# Reading a nanobody interface with LiaR

The target is LiaR, a transcriptional regulatory protein from Actinomycetes; the sequence here may be just one domain of it.

Target sequence: MDGEAAYRPQLGERELRVLRLVAEGYSNSEIAAELGWSEHTVKNALYDLMARLGVRNRAHAAAYAVRNGLI

The binder is a nanobody, numbered sequentially along its chain rather than by an antibody convention.

Starting design: QVQLQESGGGLVQAGGSLRLSCAASGYTISIFPMGWYRQAPGKEREFVAAIESDGTTYYADSVKGRFTISRDNAKNTVYLQMNSLKPEDTAVYYCAAHEDDDFNNIYWGQGTQVTVSS

Modelled complex:
């Protein structure tokens, strides 16, 4: 039994779409173009996503996503 | 050596207001984004508000219309005005400094407790 988080954040479809693009190396403007969102909406989603994951930066978010099978 | 010192937390009745302050040293707040986050016991940390170098603000949906982030560059201080407080706003509130708007580094304060009673 690993000590992995039984209480890890539950991510909705919107958060997962953004996380996948972050993990693919997309910039904020590229994410906005891909999703049809404003950059403001993307940044708002990123502020929320990064807080919920408890990660330090985009590289950490990408590693978290891969490690936890979210992408 | 970024240091962030939060203040202004406390106990408040539902419907009331508080103003949190975050004084920064070792970091010029006008250059990079500043933010507020919160965490209640047993819950994940949640984004509350951010203000970027150009003054653009961002808010979590749960606080829009009730909370306002602002800054005073001369005092190197960021504020969170919290109005119409609800019991679900009860949490430790953290000030954070971002090195850029690509979320490459985050520096955290020690936190200040806000308790909203019904």
């Amino acid at each position: 039994m690993d000590g992995e988080a039984a209480y890890r954040p539950q991510l909705g479809e919107r958060e997962l779409r953004v996380l996948r693009l972050v993990a693919e190396g997309y910039s904020n403007s590229e994410i906005a173009a891909e999703l049809g969102w404003s950059e403001h909406t993307v940044k708002n989603a990123l502020y929320d996503l990064m807080a919920r994951l408890g990660v330090r930066n985009r590289a950490h978010a990408a590693a978290y996503a891969v490690r936890n099978g979210l992408i | 050596q970024v240091q962030l010192q939060e203040s202004g937390g406390g106990l408040v009745q539902a419907g009331g207001s508080l103003r949190l302050s975050c004084a920064a040293s070792g970091y010029t707040i006008s250059i990079f984004p500043m933010g507020w986050y919160r965490q209640a016991p047993g819950k994940e940390r949640e984004f509350v508000a951010a203000i970027e170098s150009d003054g653009t603000t961002y808010y979590a949906d749960s606080v829009k219309g009730r909370f306002t982030i602002s800054r005073d560059n001369a005092k190197n201080t960021v504020y969170l005005q919290m109005n119409s407080l609800k019991p679900e706003d009860t949490a430790v509130y953290y000030c954070a400094a971002h090195e850029d708007d690509d979320f490459n580094n985050i520096y955290w304060g020690q936190g200040t407790q806000v308790t909203v009673s019904s």

The site is mostly helical, running from LiaR's His40 and Lys43 past Tyr47 to Arg58, with Asn28 nearby and Arg56 and Asn57 in a loop. The nanobody meets it with CDR2, CDR3 and part of its framework. All structures here are computed, and each substitution's effect is inferred from them rather than measured.

## Round 1: E52Q/T56M

My read on E52Q/T56M is that predicted affinity stays about the same. In CDR2, Glu52 forms a salt bridge with LiaR's Lys43 and a hydrogen bond with its Tyr47. Neutral Gln52 hydrogen-bonds to both and lies against the lysine, while Met56 rests on the target's His40, which Thr56 only grazes. The charge at 52 may be dispensable, although methionine could be masking a cost. The starting design remains the running best.

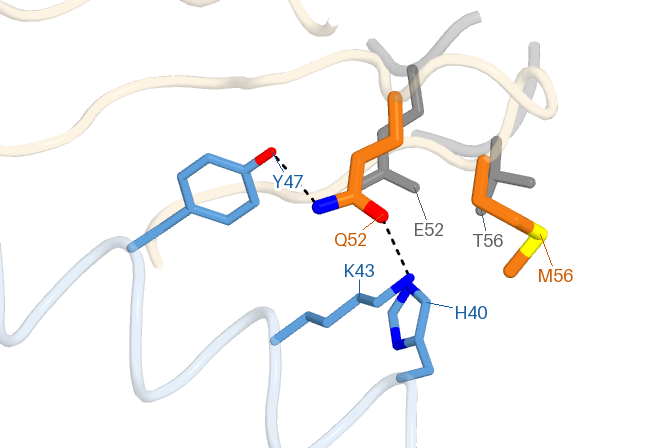
E52Q/T56M near LiaR's His40, Lys43 and Tyr47, with old side chains gray, new ones orange and target residues blue. These views use one predicted model apiece and draw its polar contacts as dashes; the description keeps to bonds found in a majority of the models.

## Round 2: E52Q/N104D

With E52Q/N104D, predicted binding appears diminished. Asn104, in CDR3, has a backbone hydrogen bond with LiaR's Asn57, but the variant cannot be placed reliably, so its contacts are unknown. Since Gln52 is tolerated in round 1, suspicion falls on Asp104, which adds charge to an already acidic loop.

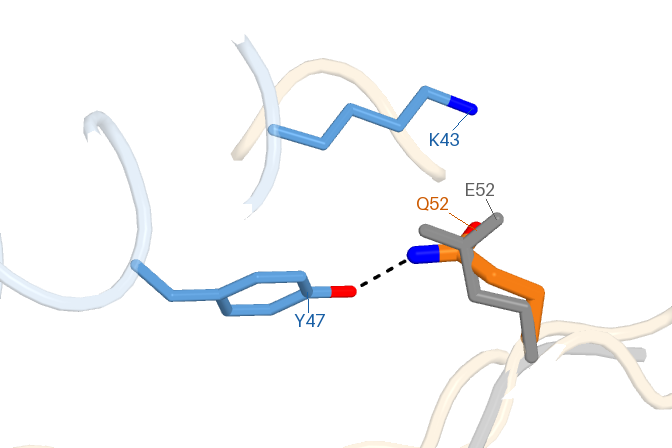
E52Q beside LiaR's Lys43 and Tyr47.

## Round 3: E52N/D101Y

Versus the running best, E52N/D101Y is probably the weaker binder in the model. Glu52 and CDR3's Asp101 both pair with LiaR's Lys43, and this variant removes both charges. No dependable complex emerges, but leaving the lysine without an acidic partner is a plausible cause.

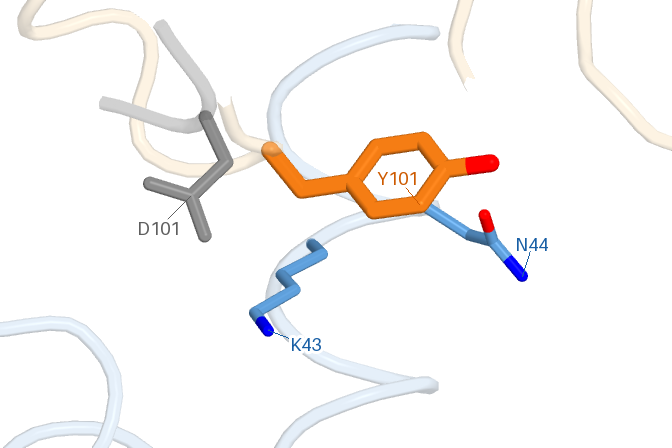
D101Y near LiaR's Lys43 and Asn44.

## Round 4: D101W/D102E

The D101W/D102E variant is predicted to bind less tightly, and its position on the target is uncertain. A bulky tryptophan cannot reproduce Asp101's salt bridge with LiaR's Lys43. Glutamate lengthens the acid at 102, where aspartate only brushes the target's Asn28 and Arg58. Either could be responsible.

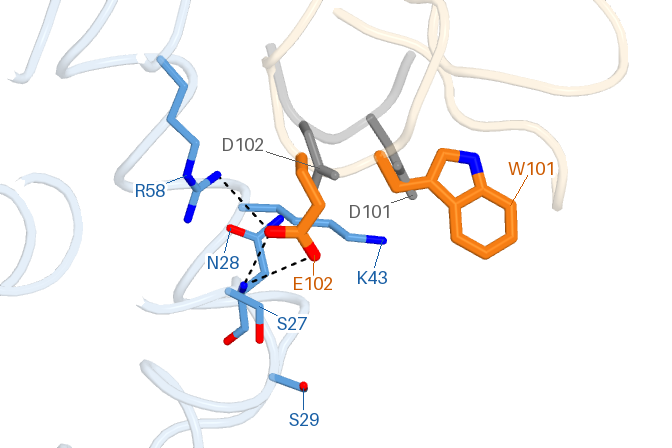
D101W/D102E among LiaR's Ser27, Asn28, Ser29, Lys43 and Arg58.

## Round 5: Y58V/D101R

For Y58V/D101R, the model suggests impaired binding, with no settled arrangement. The binder's Tyr58, in CDR2, spreads across LiaR's His40, Lys43, Asn44 and Tyr47, a surface valine is probably too small to cover. Arg101 also puts a positive charge where an acid pairs with that lysine.

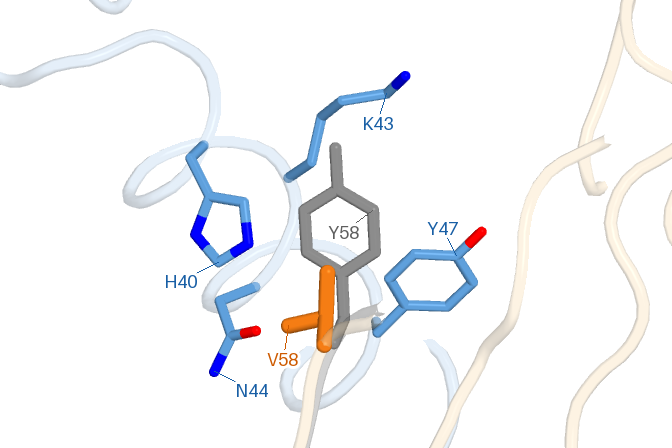
Y58V laid onto the earlier design's pose, with LiaR's His40, Lys43, Asn44 and Tyr47.

## Round 6: A50L/D101N

Per the model, A50L/D101N probably lowers affinity. The binder's Ala50, in CDR2, sits against LiaR's Tyr47, where leucine may not fit. Asn101 keeps aspartate's shape but lacks the charge for a salt bridge. Without a trustworthy structure, both explanations remain tentative.

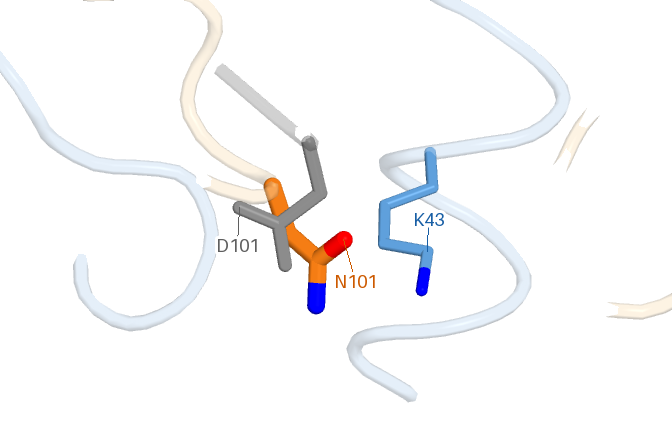
D101N beside LiaR's Lys43.

## Round 7: Y58H/D101R

I read Y58H/D101R as a predicted loss in affinity, again without a reliable complex. Histidine restores a ring at binder position 58, though a smaller, more polar one than tyrosine's. Because Arg101 may be repelled by LiaR's Lys43, we cannot judge histidine alone.

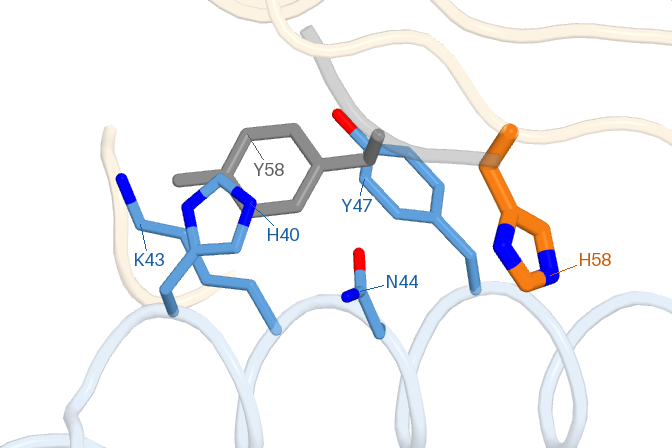
Y58H near LiaR's His40, Lys43, Asn44 and Tyr47.

## Round 8: A50I/Y59P

In the presence of A50I/Y59P, modelled binding appears reduced, and the placement is doubtful. Branched isoleucine may crowd LiaR's Tyr47. The binder's Tyr59, in CDR2, has a backbone hydrogen bond with the target's Asn44; proline lacks an amide hydrogen and constrains the backbone, so it could disrupt that link.

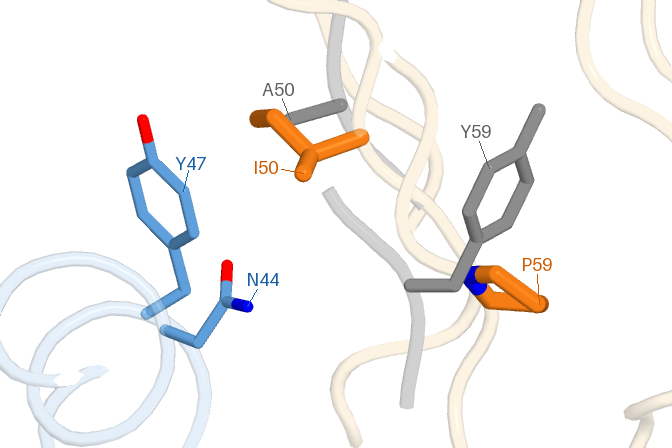
A50I/Y59P beside LiaR's Asn44 and Tyr47.

## Round 9: A50M/Y58Q

Against the running best, A50M/Y58Q is expected to be the weaker binder. Methionine is flexible but still much larger than alanine, and glutamine lacks tyrosine's flat face. The model finds no convincing fit, perhaps because both substitutions disturb the packing around LiaR's Tyr47.

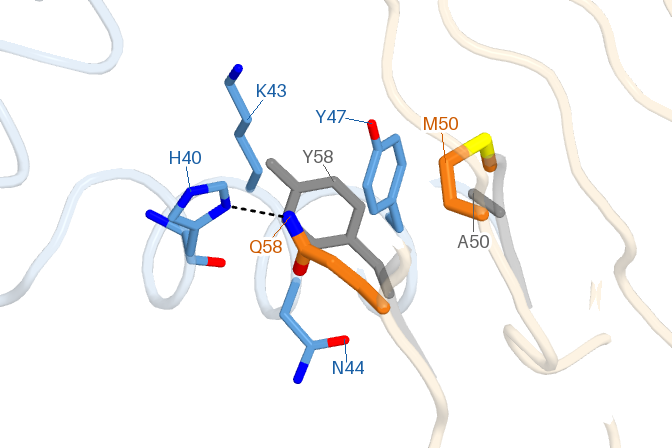
A50M/Y58Q near LiaR's His40, Lys43, Asn44 and Tyr47.

## Round 10: Y58L/Y59T

The Y58L/Y59T variant binds less tightly in the prediction, with no reliable contacts to inspect. Threonine can in principle keep the backbone bond to LiaR's Asn44, so leucine's failure to replace the broad ring at 58 seems the likelier cause. None of the substitutions in rounds 1 to 10 is carried forward.

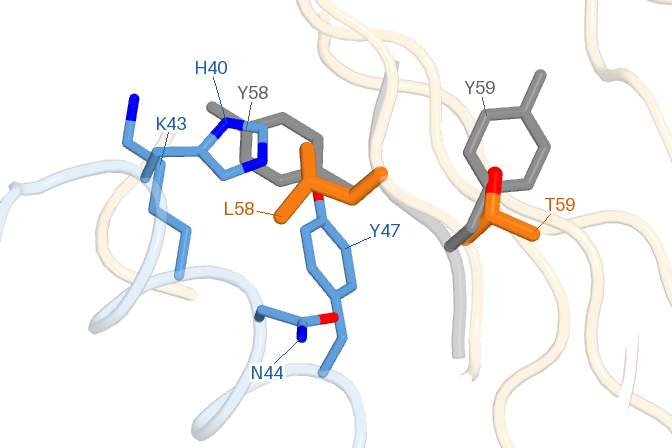
Y58L/Y59T beside LiaR's His40, Lys43, Asn44 and Tyr47.

## Round 11: P33A/D102S

For P33A/D102S, the model points to improved binding. In CDR1, Ala33 only skims LiaR's Tyr47, just as proline does. The visible change is in CDR3: where Asp102 makes marginal contact, Ser102 lies against the target's Arg58 and forms a backbone-to-backbone hydrogen bond with it. A small neutral residue may let the loop settle closer, although Ala33 could also contribute. This pair enters the running best.

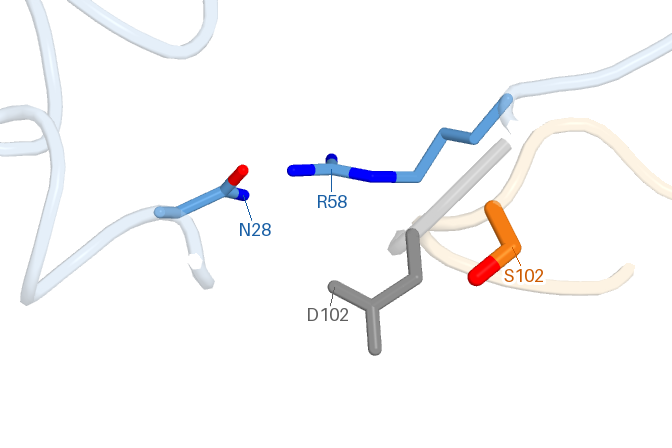
D102S near LiaR's Asn28 and Arg58.

## Round 12: E52Q/N104D

According to the model, E52Q/N104D probably boosts affinity on this background. Gln52 trades the salt bridge for hydrogen bonds to LiaR's Lys43 and Tyr47, and Asp104 hydrogen-bonds to its Asn57, as Asn104 does. The binder's Asp101 gains a hydrogen bond to the target's Asn28, while Ser102 loses its packing against Arg58.

This same pair is unfavorable in round 2, so context matters. Perhaps removing Asp102 lets the loop tolerate an acid at 104. Both substitutions are kept.

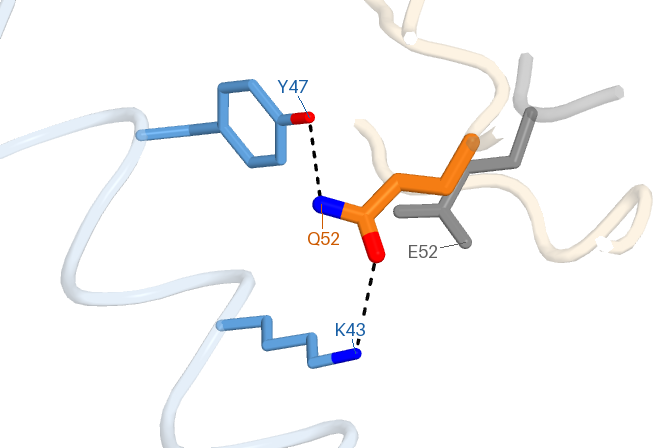
E52Q with LiaR's Lys43 and Tyr47.

## Round 13: Y59G/D104Y

My read on Y59G/D104Y is a large predicted loss in affinity. Gly59 retains the backbone bond to LiaR's Asn44, but Tyr104 gives up the hydrogen bond to its Asn57 and hardly reaches that residue. New packing between the binder's Ile106 and the target's Arg56 does not compensate. The lost bond is the visible suspect, though glycine may also loosen CDR2.

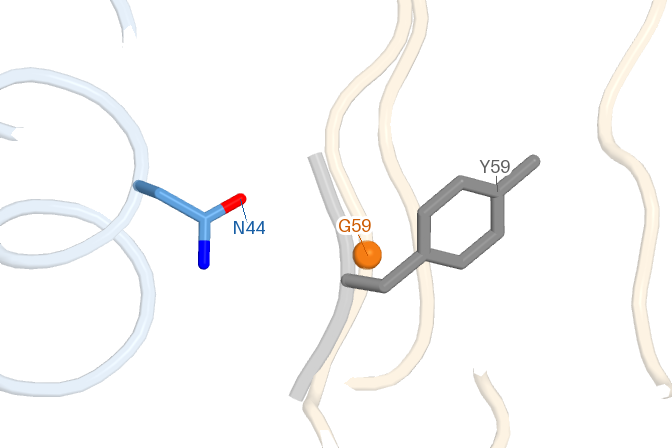
Y59G beside LiaR's Asn44.

## Round 14: T57Y/N105Y

With T57Y/N105Y, predicted binding appears essentially unaffected. The binder's Tyr57, in CDR2, keeps threonine's backbone bond to LiaR's His40. In CDR3, Tyr105 forms a backbone-to-backbone bond with the target's Arg56, where Asn105 has no steady contact. Other contacts shift: the binder's His98 gains a hydrogen bond to LiaR's Tyr47, and Phe103 leaves its Asn57. Extra contacts need not raise predicted affinity, and the running best stands.

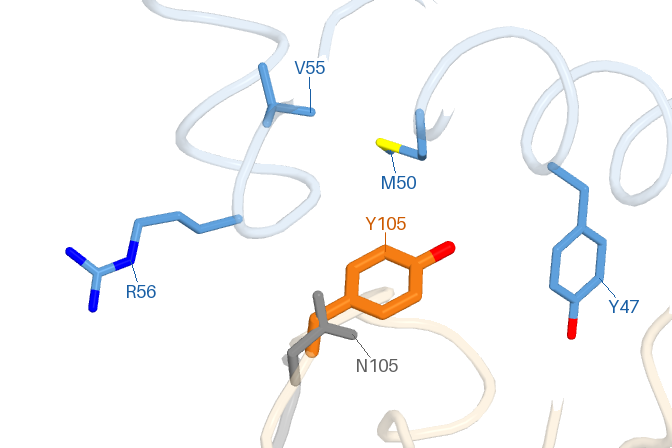
N105Y near LiaR's Tyr47, Met50, Val55 and Arg56.

## Round 15: D104V/N105V

Versus the running best, D104V/N105V is predicted to be a far weaker binder. Val104 touches LiaR's Asn57 but has no polar side chain to bond with it, and Val105 makes no lasting contact. Asp101 also loses its hydrogen bonds to the target's Asn28 and Arg58, and Ser102 its backbone bond to Arg58. Together with round 13, this suggests that a small polar residue at 104 helps position CDR3, though neither round isolates it.

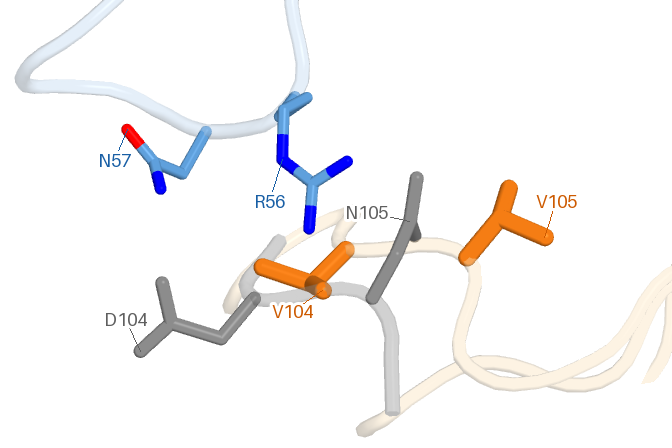
D104V/N105V beside LiaR's Arg56 and Asn57.

## Round 16: T57S/I106M

The T57S/I106M variant is predicted to bind more tightly than the running best. Ser57 preserves the backbone bond to LiaR's His40, and Met106 in CDR3 just grazes its Arg56, where Ile106 has no steady contact. Asp101 even comes near the target's like-charged Glu39. These contacts do not explain the gain. Both substitutions are kept.

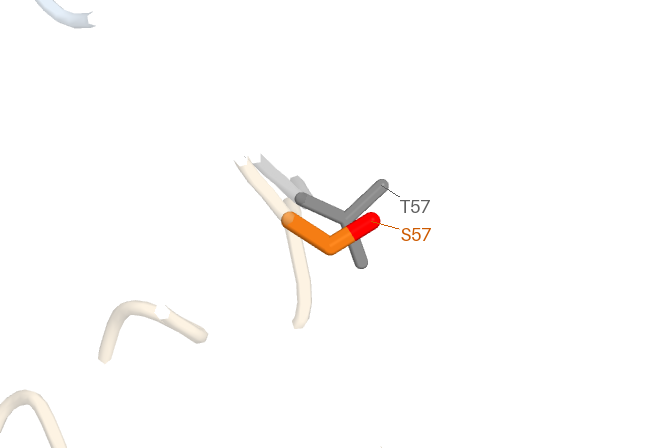
T57S, with no target residue close enough to be drawn.

## What LiaR wants from a binder

The best design overall carries P33A/E52Q/T57S/D102S/N104D/I106M. It has a confidently modelled interface and is predicted to bind far better than the start.

Final design: QVQLQESGGGLVQAGGSLRLSCAASGYTISIFAMGWYRQAPGKEREFVAAIQSDGTSYYADSVKGRFTISRDNAKNTVYLQMNSLKPEDTAVYYCAAHEDDSFDNMYWGQGTQVTVSS

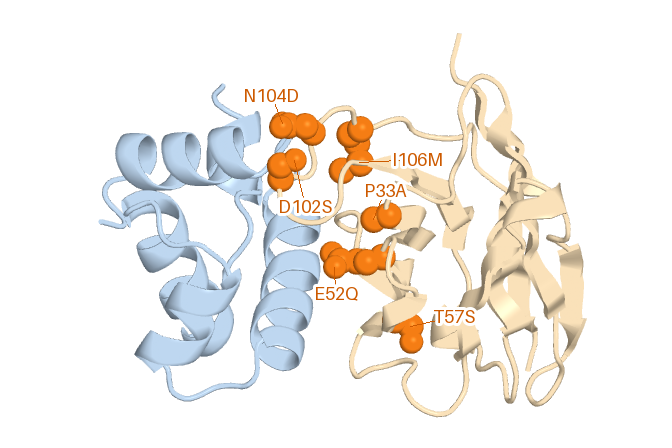
The final complex, with LiaR pale blue, the nanobody pale orange and side chains that differ from the start as orange spheres.

The predictions favor close packing around LiaR's Tyr47, supplied by the binder's Phe47, Ala50, Tyr58, His98 and Phe103. Phe103 also covers the target's Leu46, Met50 and Asn57, while framework Tyr37 rests on its Ala51. Around LiaR's Lys43, they favor an acid at binder position 101 and a hydrogen-bonding partner such as glutamine at 52.

In CDR3, the preferred combination is a small neutral residue at 102, bonded through its backbone to LiaR's Arg58, and a short polar one at 104, facing its Asn57. Binder positions 57 and 59 contribute backbone bonds to the target's His40 and Asn44, with 57 accepting varied side chains.

The predictions disfavor bulk at binder position 50, loss of Tyr58 or Asp101, proline or glycine at 59, and valine or tyrosine at 104. All of these come from paired substitutions, so treat each as a hypothesis to test alone.